# Side-chain swaps in a minibinder against a bacterial glyoxalase-family protein

A tryptophan on a surface loop, with aspartates close by, was the landmark of this binding site. It belonged to the target, a bacterial glyoxalase/bleomycin resistance/extradiol dioxygenase family protein.

Target sequence: MVTSRQVNMIDFVEFPVRSLEDLAASKAFFAQVFDWPYQDWGDDYADTVHSGLASGLNADSAHRSEQPLVVVFVSDLPAARRRVLAAGGSITREIFAFPGGQRFHFREPGGNELAVWSECQAD

Starting binder, 69 residues: MSEEFLKKYFKAFKKAAEELYKADLSGIETTEDFKKFIKENPNEFLSHVKPSHHAKKEYLKLFNEVMAQ

Computed backbone of the complex, before any changes:
Amino acid sequence: MVTSRQVNMIDFVEFPVRSLEDLAASKAFFAQVFDWPYQDWGDDYADTVHSGLASGLNADSAHRSEQPLVVVFVSDLPAARRRVLAAGGSITREIFAFPGGQRFHFREPGGNELAVWSECQAD
Amino acid sequence: MSEEFLKKYFKAFKKAAEELYKADLSGIETTEDFKKFIKENPNEFLSHVKPSHHAKKEYLKLFNEVMAQ
């Protein structure tokens, strides 16, 4: 099985969950139906690397998307941002840091919001 | 775990948690402060690394080693 990250490919999918109760319900559902083992990250987030494509459940009302969020890996985040704009997309969340990398969000002309991320550069 | 590894992930964690979650981590300045923070606030630490789907393995390794001490 190939598990290495690939440039310009979908790397992760994050599902929004509306409450902590719904987070518990979704974890149980996917564990029962597909045998997905979940790792908890605090009280409001869980993920699995065993769903084929890694995926998460985000109940954090301050940071979760409104729809499933597809996340694409790139090697050059500023270049990806320029290409998004040149192709007719719009930036919905400017480049920000998170532990291990940088990310921005955009909306493509068809109306879907996605995220793009790259690894953090050494300071 | 090496001090170099710990410093790398401490620096990345602090920057991101302050910027993304508006956490006040100003009193956490050394790698020893960071380990103490993790031991005393394990849920908050784990909550602040959750957007980091690609570095989670490294942060879990760090977490488990700190908690075992």

All structures and binding outcomes here came from computed predictions of the interface, with nothing measured.

That tryptophan, W41, lay against binder L46, V49, K50 and K56. Binder helix 1 crossed the target's F96 to P99 stretch, and the loop leading into helix 4 reached toward target F12. Every swap below was made in the binder and compared with the working design, the best one up to that point.

## A to G at position 16, Y to D at 21, H to G at 53, L to I at 60

Predicted binding was about unchanged. The original side chains had touched target F98 and P99 (from A16), H63 (from Y21), D11 and F12 (from H53), and Q39 (from L60). The variant could not be placed reliably, leaving the tie unexplained, and the starting design stayed.

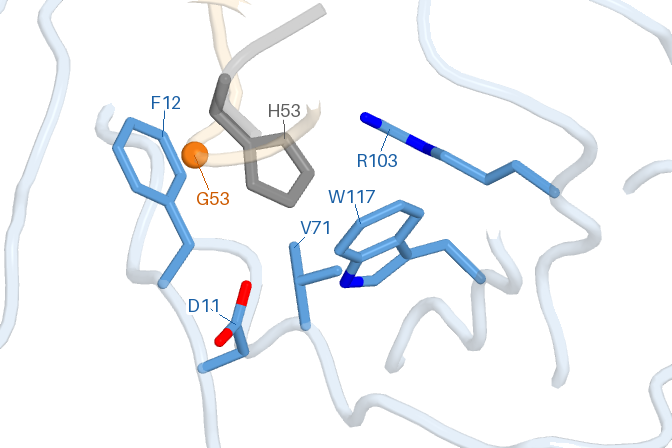
H to G at position 53 near target D11 and F12, with the old side chain gray, the new one orange and target residues blue. These views use one predicted model apiece and draw its polar contacts as dashes; the description keeps to bonds found in a majority of the models.

## Y to I at position 59

Isoleucine was predicted to be harmless but no help, and was not kept. The helix 4 tyrosine had rested on target P99. Where its replacement sat was uncertain.

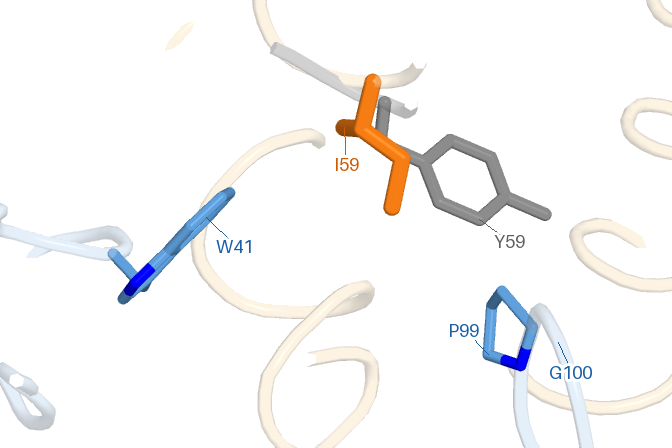
Y to I at position 59, with target W41, P99 and G100.

## H to Y at position 54

This variant came out level in the prediction and was set aside. Histidine, at the start of helix 4, had touched target F98, G100 and W117 and hydrogen-bonded to the G100 backbone. Tyrosine kept W117 but otherwise turned to R5 and E119, apparently an even trade.

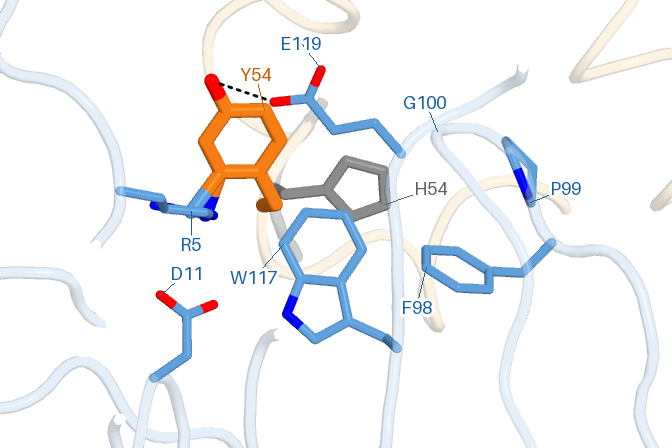
H to Y at position 54, with target R5, G100, W117 and E119.

## P to Y at position 51

Tyrosine was predicted to boost binding greatly, and the variant became the working design. The loop proline had only grazed target F98 and R103. Tyrosine lay against both, reached Y45, H63 and F96, and hydrogen-bonded to N58 and D60. A large ring with a polar tip probably suited this partly aromatic, partly polar hollow, enough to outweigh the loss of binder L20 and Y21 contacts with target H63.

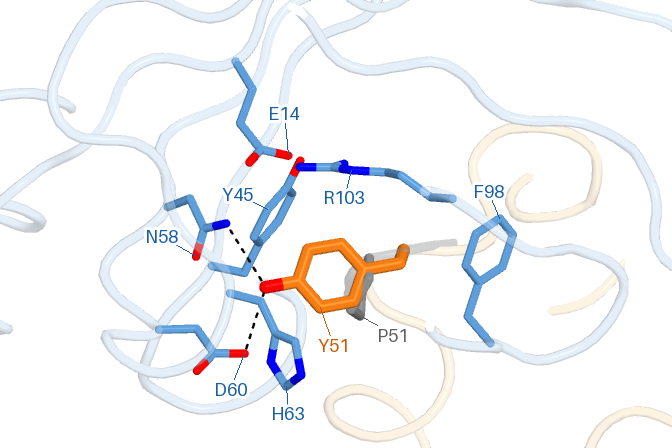
P to Y at position 51, with target Y45, N58, D60 and H63.

## K to W at position 50

Predicted affinity decreased sharply, and lysine stayed. This loop residue had laid its chain along target W41 and Y45 while forming salt bridges with D44 and D60. The variant had no trustworthy placement, but tryptophan cannot supply that positive charge, a likely cause of the drop.

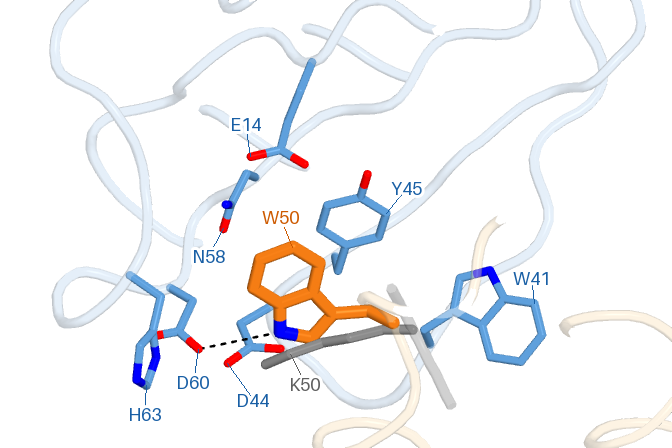
K to W at position 50, with target W41, D44, Y45 and D60.

## H to F at position 53

Phenylalanine came out ahead in the prediction and was carried forward. Histidine had touched target F12 and Y45, hydrogen-bonding to the latter. The new ring settled among F12, V71, F98, R103 and W117. This largely nonpolar pocket seemed to reward a hydrophobic ring more than a hydrogen bond.

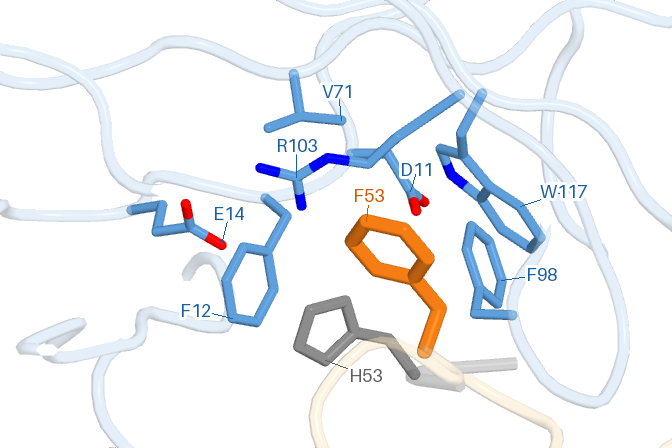
H to F at position 53, with target F12, V71, F98 and W117.

## K to G at position 50, Y to R at 51, F to L at 53

The trio was predicted to bind far worse and was dropped. It removed the salt bridges to target D44 and D60, the tyrosine bonded to N58, and the ring beside F12. With no dependable structure, the loss could not be divided among the swaps.

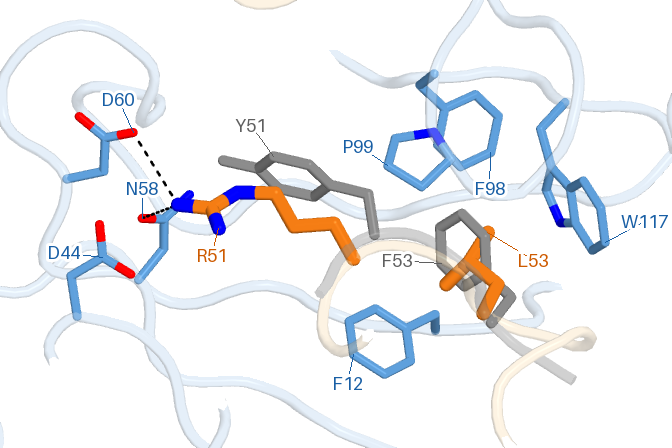
Y to R at position 51 and F to L at 53, with target F12, N58, D60 and W117.

## A to G at position 16, A to V at 17, H to A at 54

Predicted affinity increased, and all three swaps entered the working design. In helix 1, G16 only brushed target F98 and P99, where alanine had packed, and V17 newly grazed P99. A54 gave up histidine's hydrogen bonds to target R5 and E119. Meanwhile, binder K8 gained contact with target C120, Q121 and A122. The smaller side chains at 16 and 54 may have let the binder reseat, though no swap was tested alone.

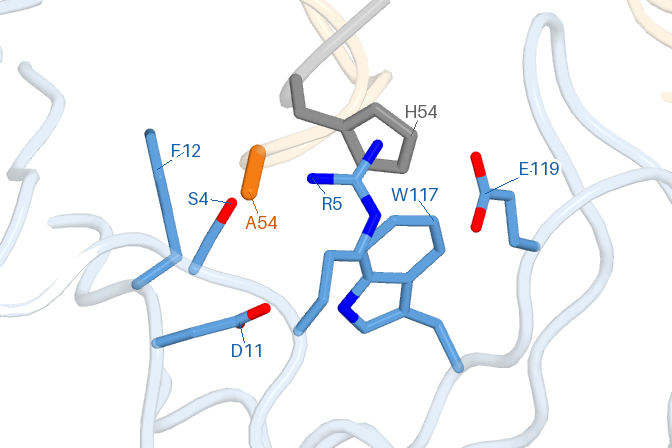
H to A at position 54, with target R5, W117 and E119.

## E to K at position 29

Reversing this charge left predicted binding about the same, so glutamate remained. Neither side chain at this loop position made lasting contact with the target.

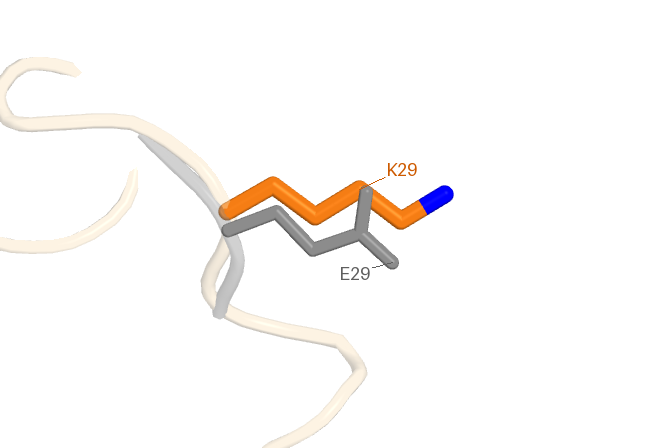
E to K at position 29, with no target residue near enough to draw.

## S to A at position 52

Alanine was predicted to diminish binding and was not adopted. The loop serine had touched target F98 and hydrogen-bonded to the P99 backbone, whereas alanine only skimmed the area. Binder K8 also lost target Q121 and A122. The hydroxyl may have helped hold this particular arrangement.

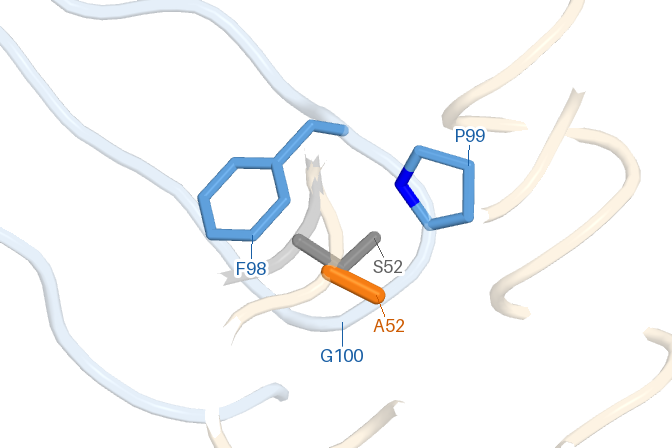
S to A at position 52, with target F98, P99 and G100.

## Y to T at position 59

Threonine came out far behind in the prediction and was discarded. By now tyrosine lay on target P99 and G100 and hydrogen-bonded to the G100 backbone. Threonine touched W41 instead, and binder K8 left the target's tail, C120 to A122. Since isoleucine had been harmless earlier, the ring's value may have depended on the intervening swaps.

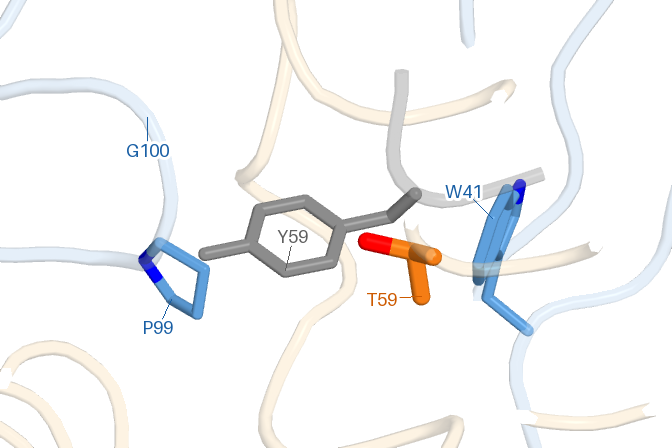
Y to T at position 59, with target W41, P99 and G100.

## K to A at position 57

The swap was neutral in the prediction and was not kept. Neither residue at this helix 4 position engaged the target steadily. New hydrogen bonds from binder A54 and K56 to target R5 and Y45, respectively, brought no evident benefit.

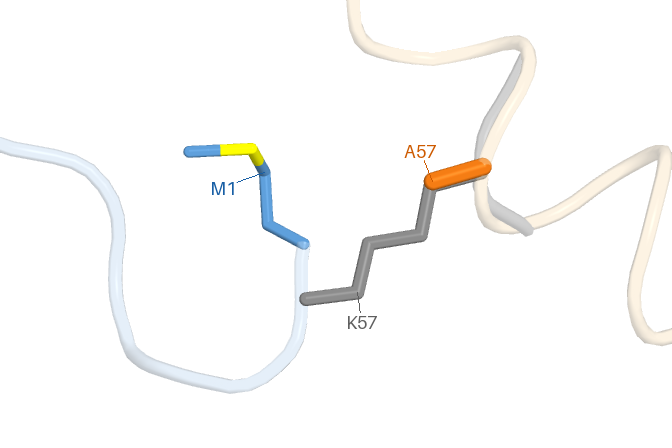
K to A at position 57, with target M1.

## K to R at position 15, E to K at 19, N to R at 43

Together these were predicted to be very harmful, and none was retained. Position 15 moved from target A97 to C120, while K19 still touched A97 but lacked glutamate's hydrogen bond to its backbone. In helix 3, R43 formed a salt bridge with target D43, where asparagine had hydrogen-bonded. Binder K8 lost the target's tail, so disturbance along helix 1 may have outweighed the new charge pair.

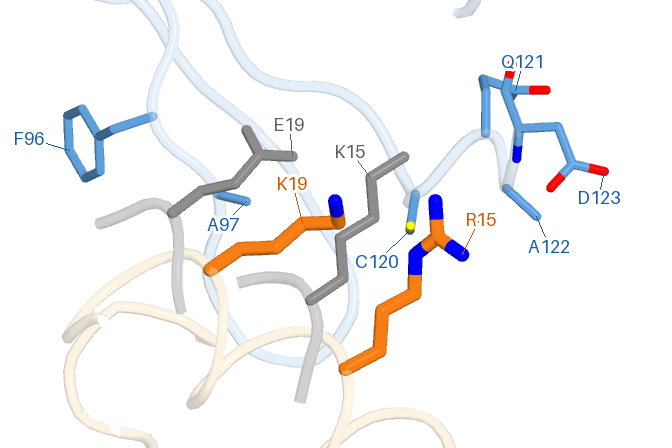
K to R at position 15 and E to K at 19, with target F96, A97 and C120.

## F to K at position 53

With lysine, the binder was predicted to bind worse, so phenylalanine stayed. Lysine still touched target F12, F98 and W117, but lost V71 and A115 and brought its charge close to R103. Poorer filling and repulsion probably both contributed.

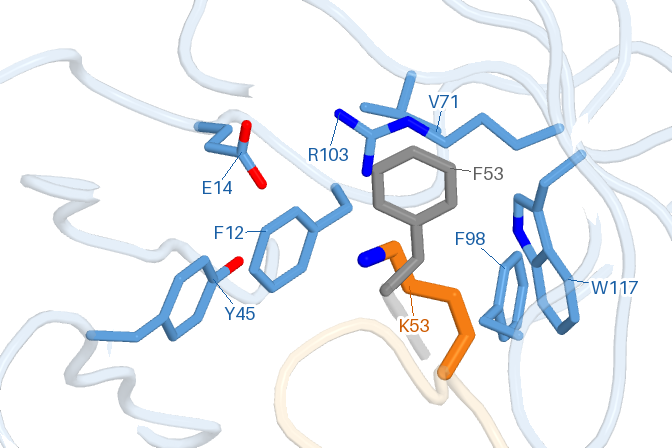
F to K at position 53, with target F12, V71, R103 and W117.

## F to Y at position 13

The added hydroxyl made no real difference to predicted affinity and was not carried forward. Either ring in helix 1 rested on target P99, and tyrosine found no new partner.

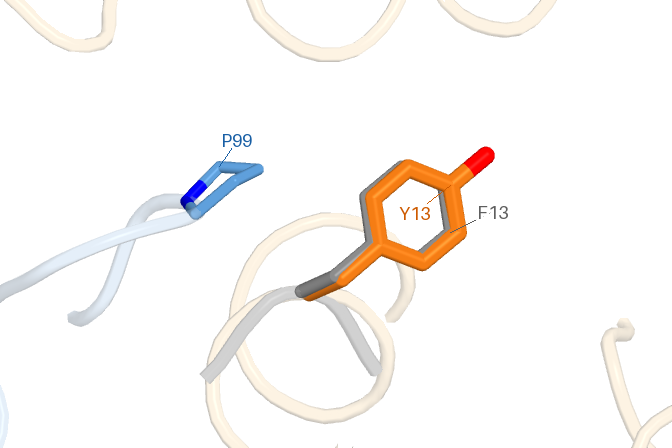
F to Y at position 13, with target P99.

## K to V at position 50

Valine was predicted to diminish binding severely and was rejected. The variant could not be positioned with confidence. Valine has neither the reach nor the charge for salt bridges with target D44 and D60. With bulky tryptophan also far behind, charge looked like the common explanation.

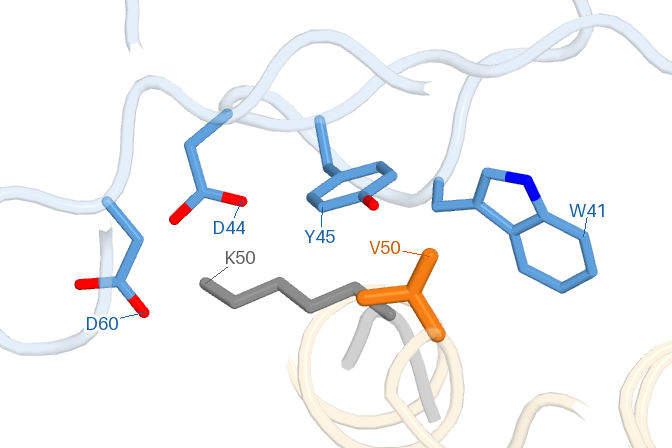
K to V at position 50, with target W41, D44, Y45 and D60.

## A to E at position 12, Y to F at 51, E to R at 58, Y to D at 59

Predicted affinity fell steeply, and the working design stood. The swaps put acids at positions facing target G100 and removed the hydroxyl bonded to target N58 and D60. Position 58 also became positive where it had formed a salt bridge with target R5. Any of these could have mattered, and no reliable structure emerged to distinguish them.

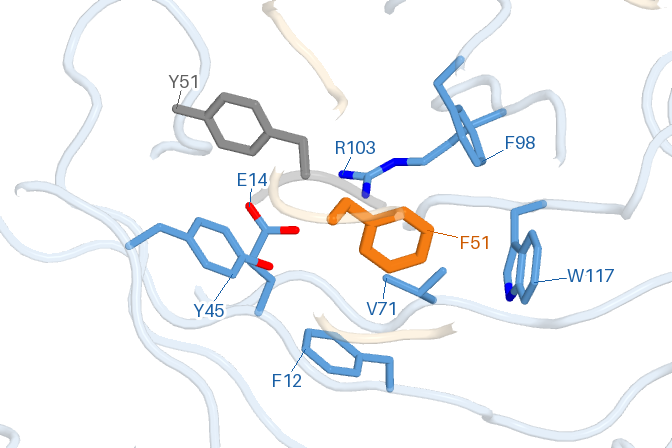
Y to F at position 51, with target Y45, F98 and R103.

## F to E at position 5, K to F at 8, A to L at 12, S to A at 52

This set was predicted to be helpful and became the working design. Position 5 stayed clear of the target. F8 lay on target Q121 and A122, no longer on C120, while L12 kept alanine's contacts with G100 and C120 and added P99. A52 touched P99 without serine's hydrogen bond. Because that swap had been unfavorable alone, added hydrophobic packing from helix 1 plausibly compensated, though its members could not be credited separately.

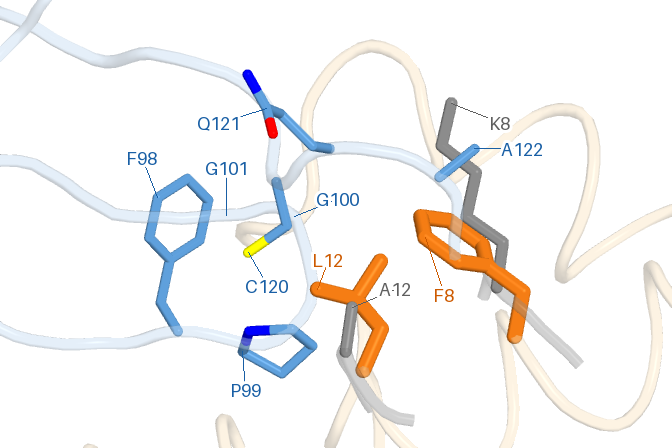
A to L at position 12 and K to F at 8, with target P99, C120, Q121 and A122.

## V to I at position 17, A to E at 54, Y to R at 59

The variant came out well behind in the prediction and was not kept. V17 had grazed target P99, A54 had rested on W117, and Y59 had both touched P99 and bonded to its backbone. The new arrangement was unresolved. Glutamate near target E119 and loss of the tyrosine were both possible causes.

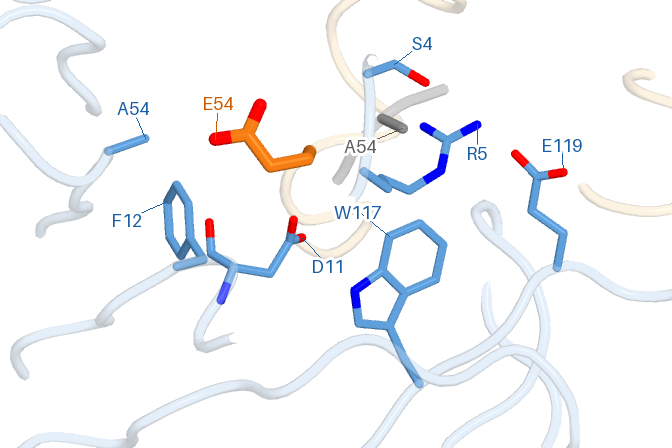
A to E at position 54, with target R5, W117 and E119.

## What the predictions favored for this target

The best design overall was the one that introduced E5, F8, L12 and A52, on top of G16, V17, Y51, F53 and A54. It was predicted to bind far better than the start, with a confidently modelled interface.

Final binder: MSEEELKFYFKLFKKGVEELYKADLSGIETTEDFKKFIKENPNEFLSHVKYAFAAKKEYLKLFNEVMAQ

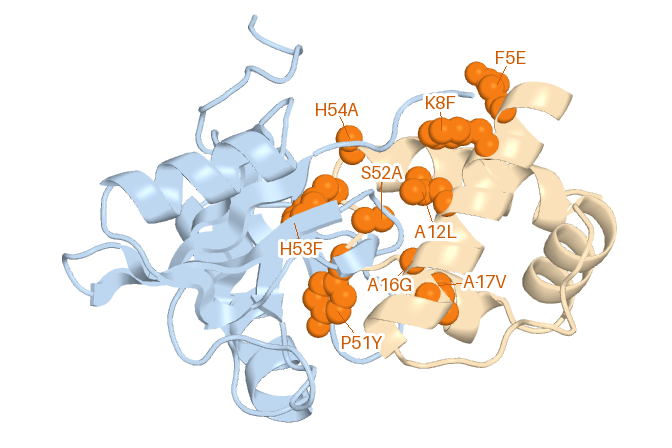
The final complex, with the target pale blue, the binder pale orange and side chains changed from the start as orange spheres.

The predictions favored an interface built around one binder loop. Position 50 called for a long, positive side chain, lying on target W41 and pairing with D44 and D60. Position 51 did best with tyrosine, its ring against target Y45 and H63 and its hydroxyl toward N58 and D60. Position 53 preferred a nonpolar ring among target F12, V71, F98 and W117.

Around that core, the predictions favored binder Y59 on target P99. Hydrophobic F8 and L12 along the target's tail and P99 loop, and small residues at 16 and 54, had support only in combination. Swaps at 13, 29 and 57 offered no predicted gain.

The changes to avoid, by these predictions, were removing the charge at 50, putting a positive charge at 53 beside target R103, shrinking Y59 once the loop rings were in place, and removing the hydroxyl at 52 without compensating changes.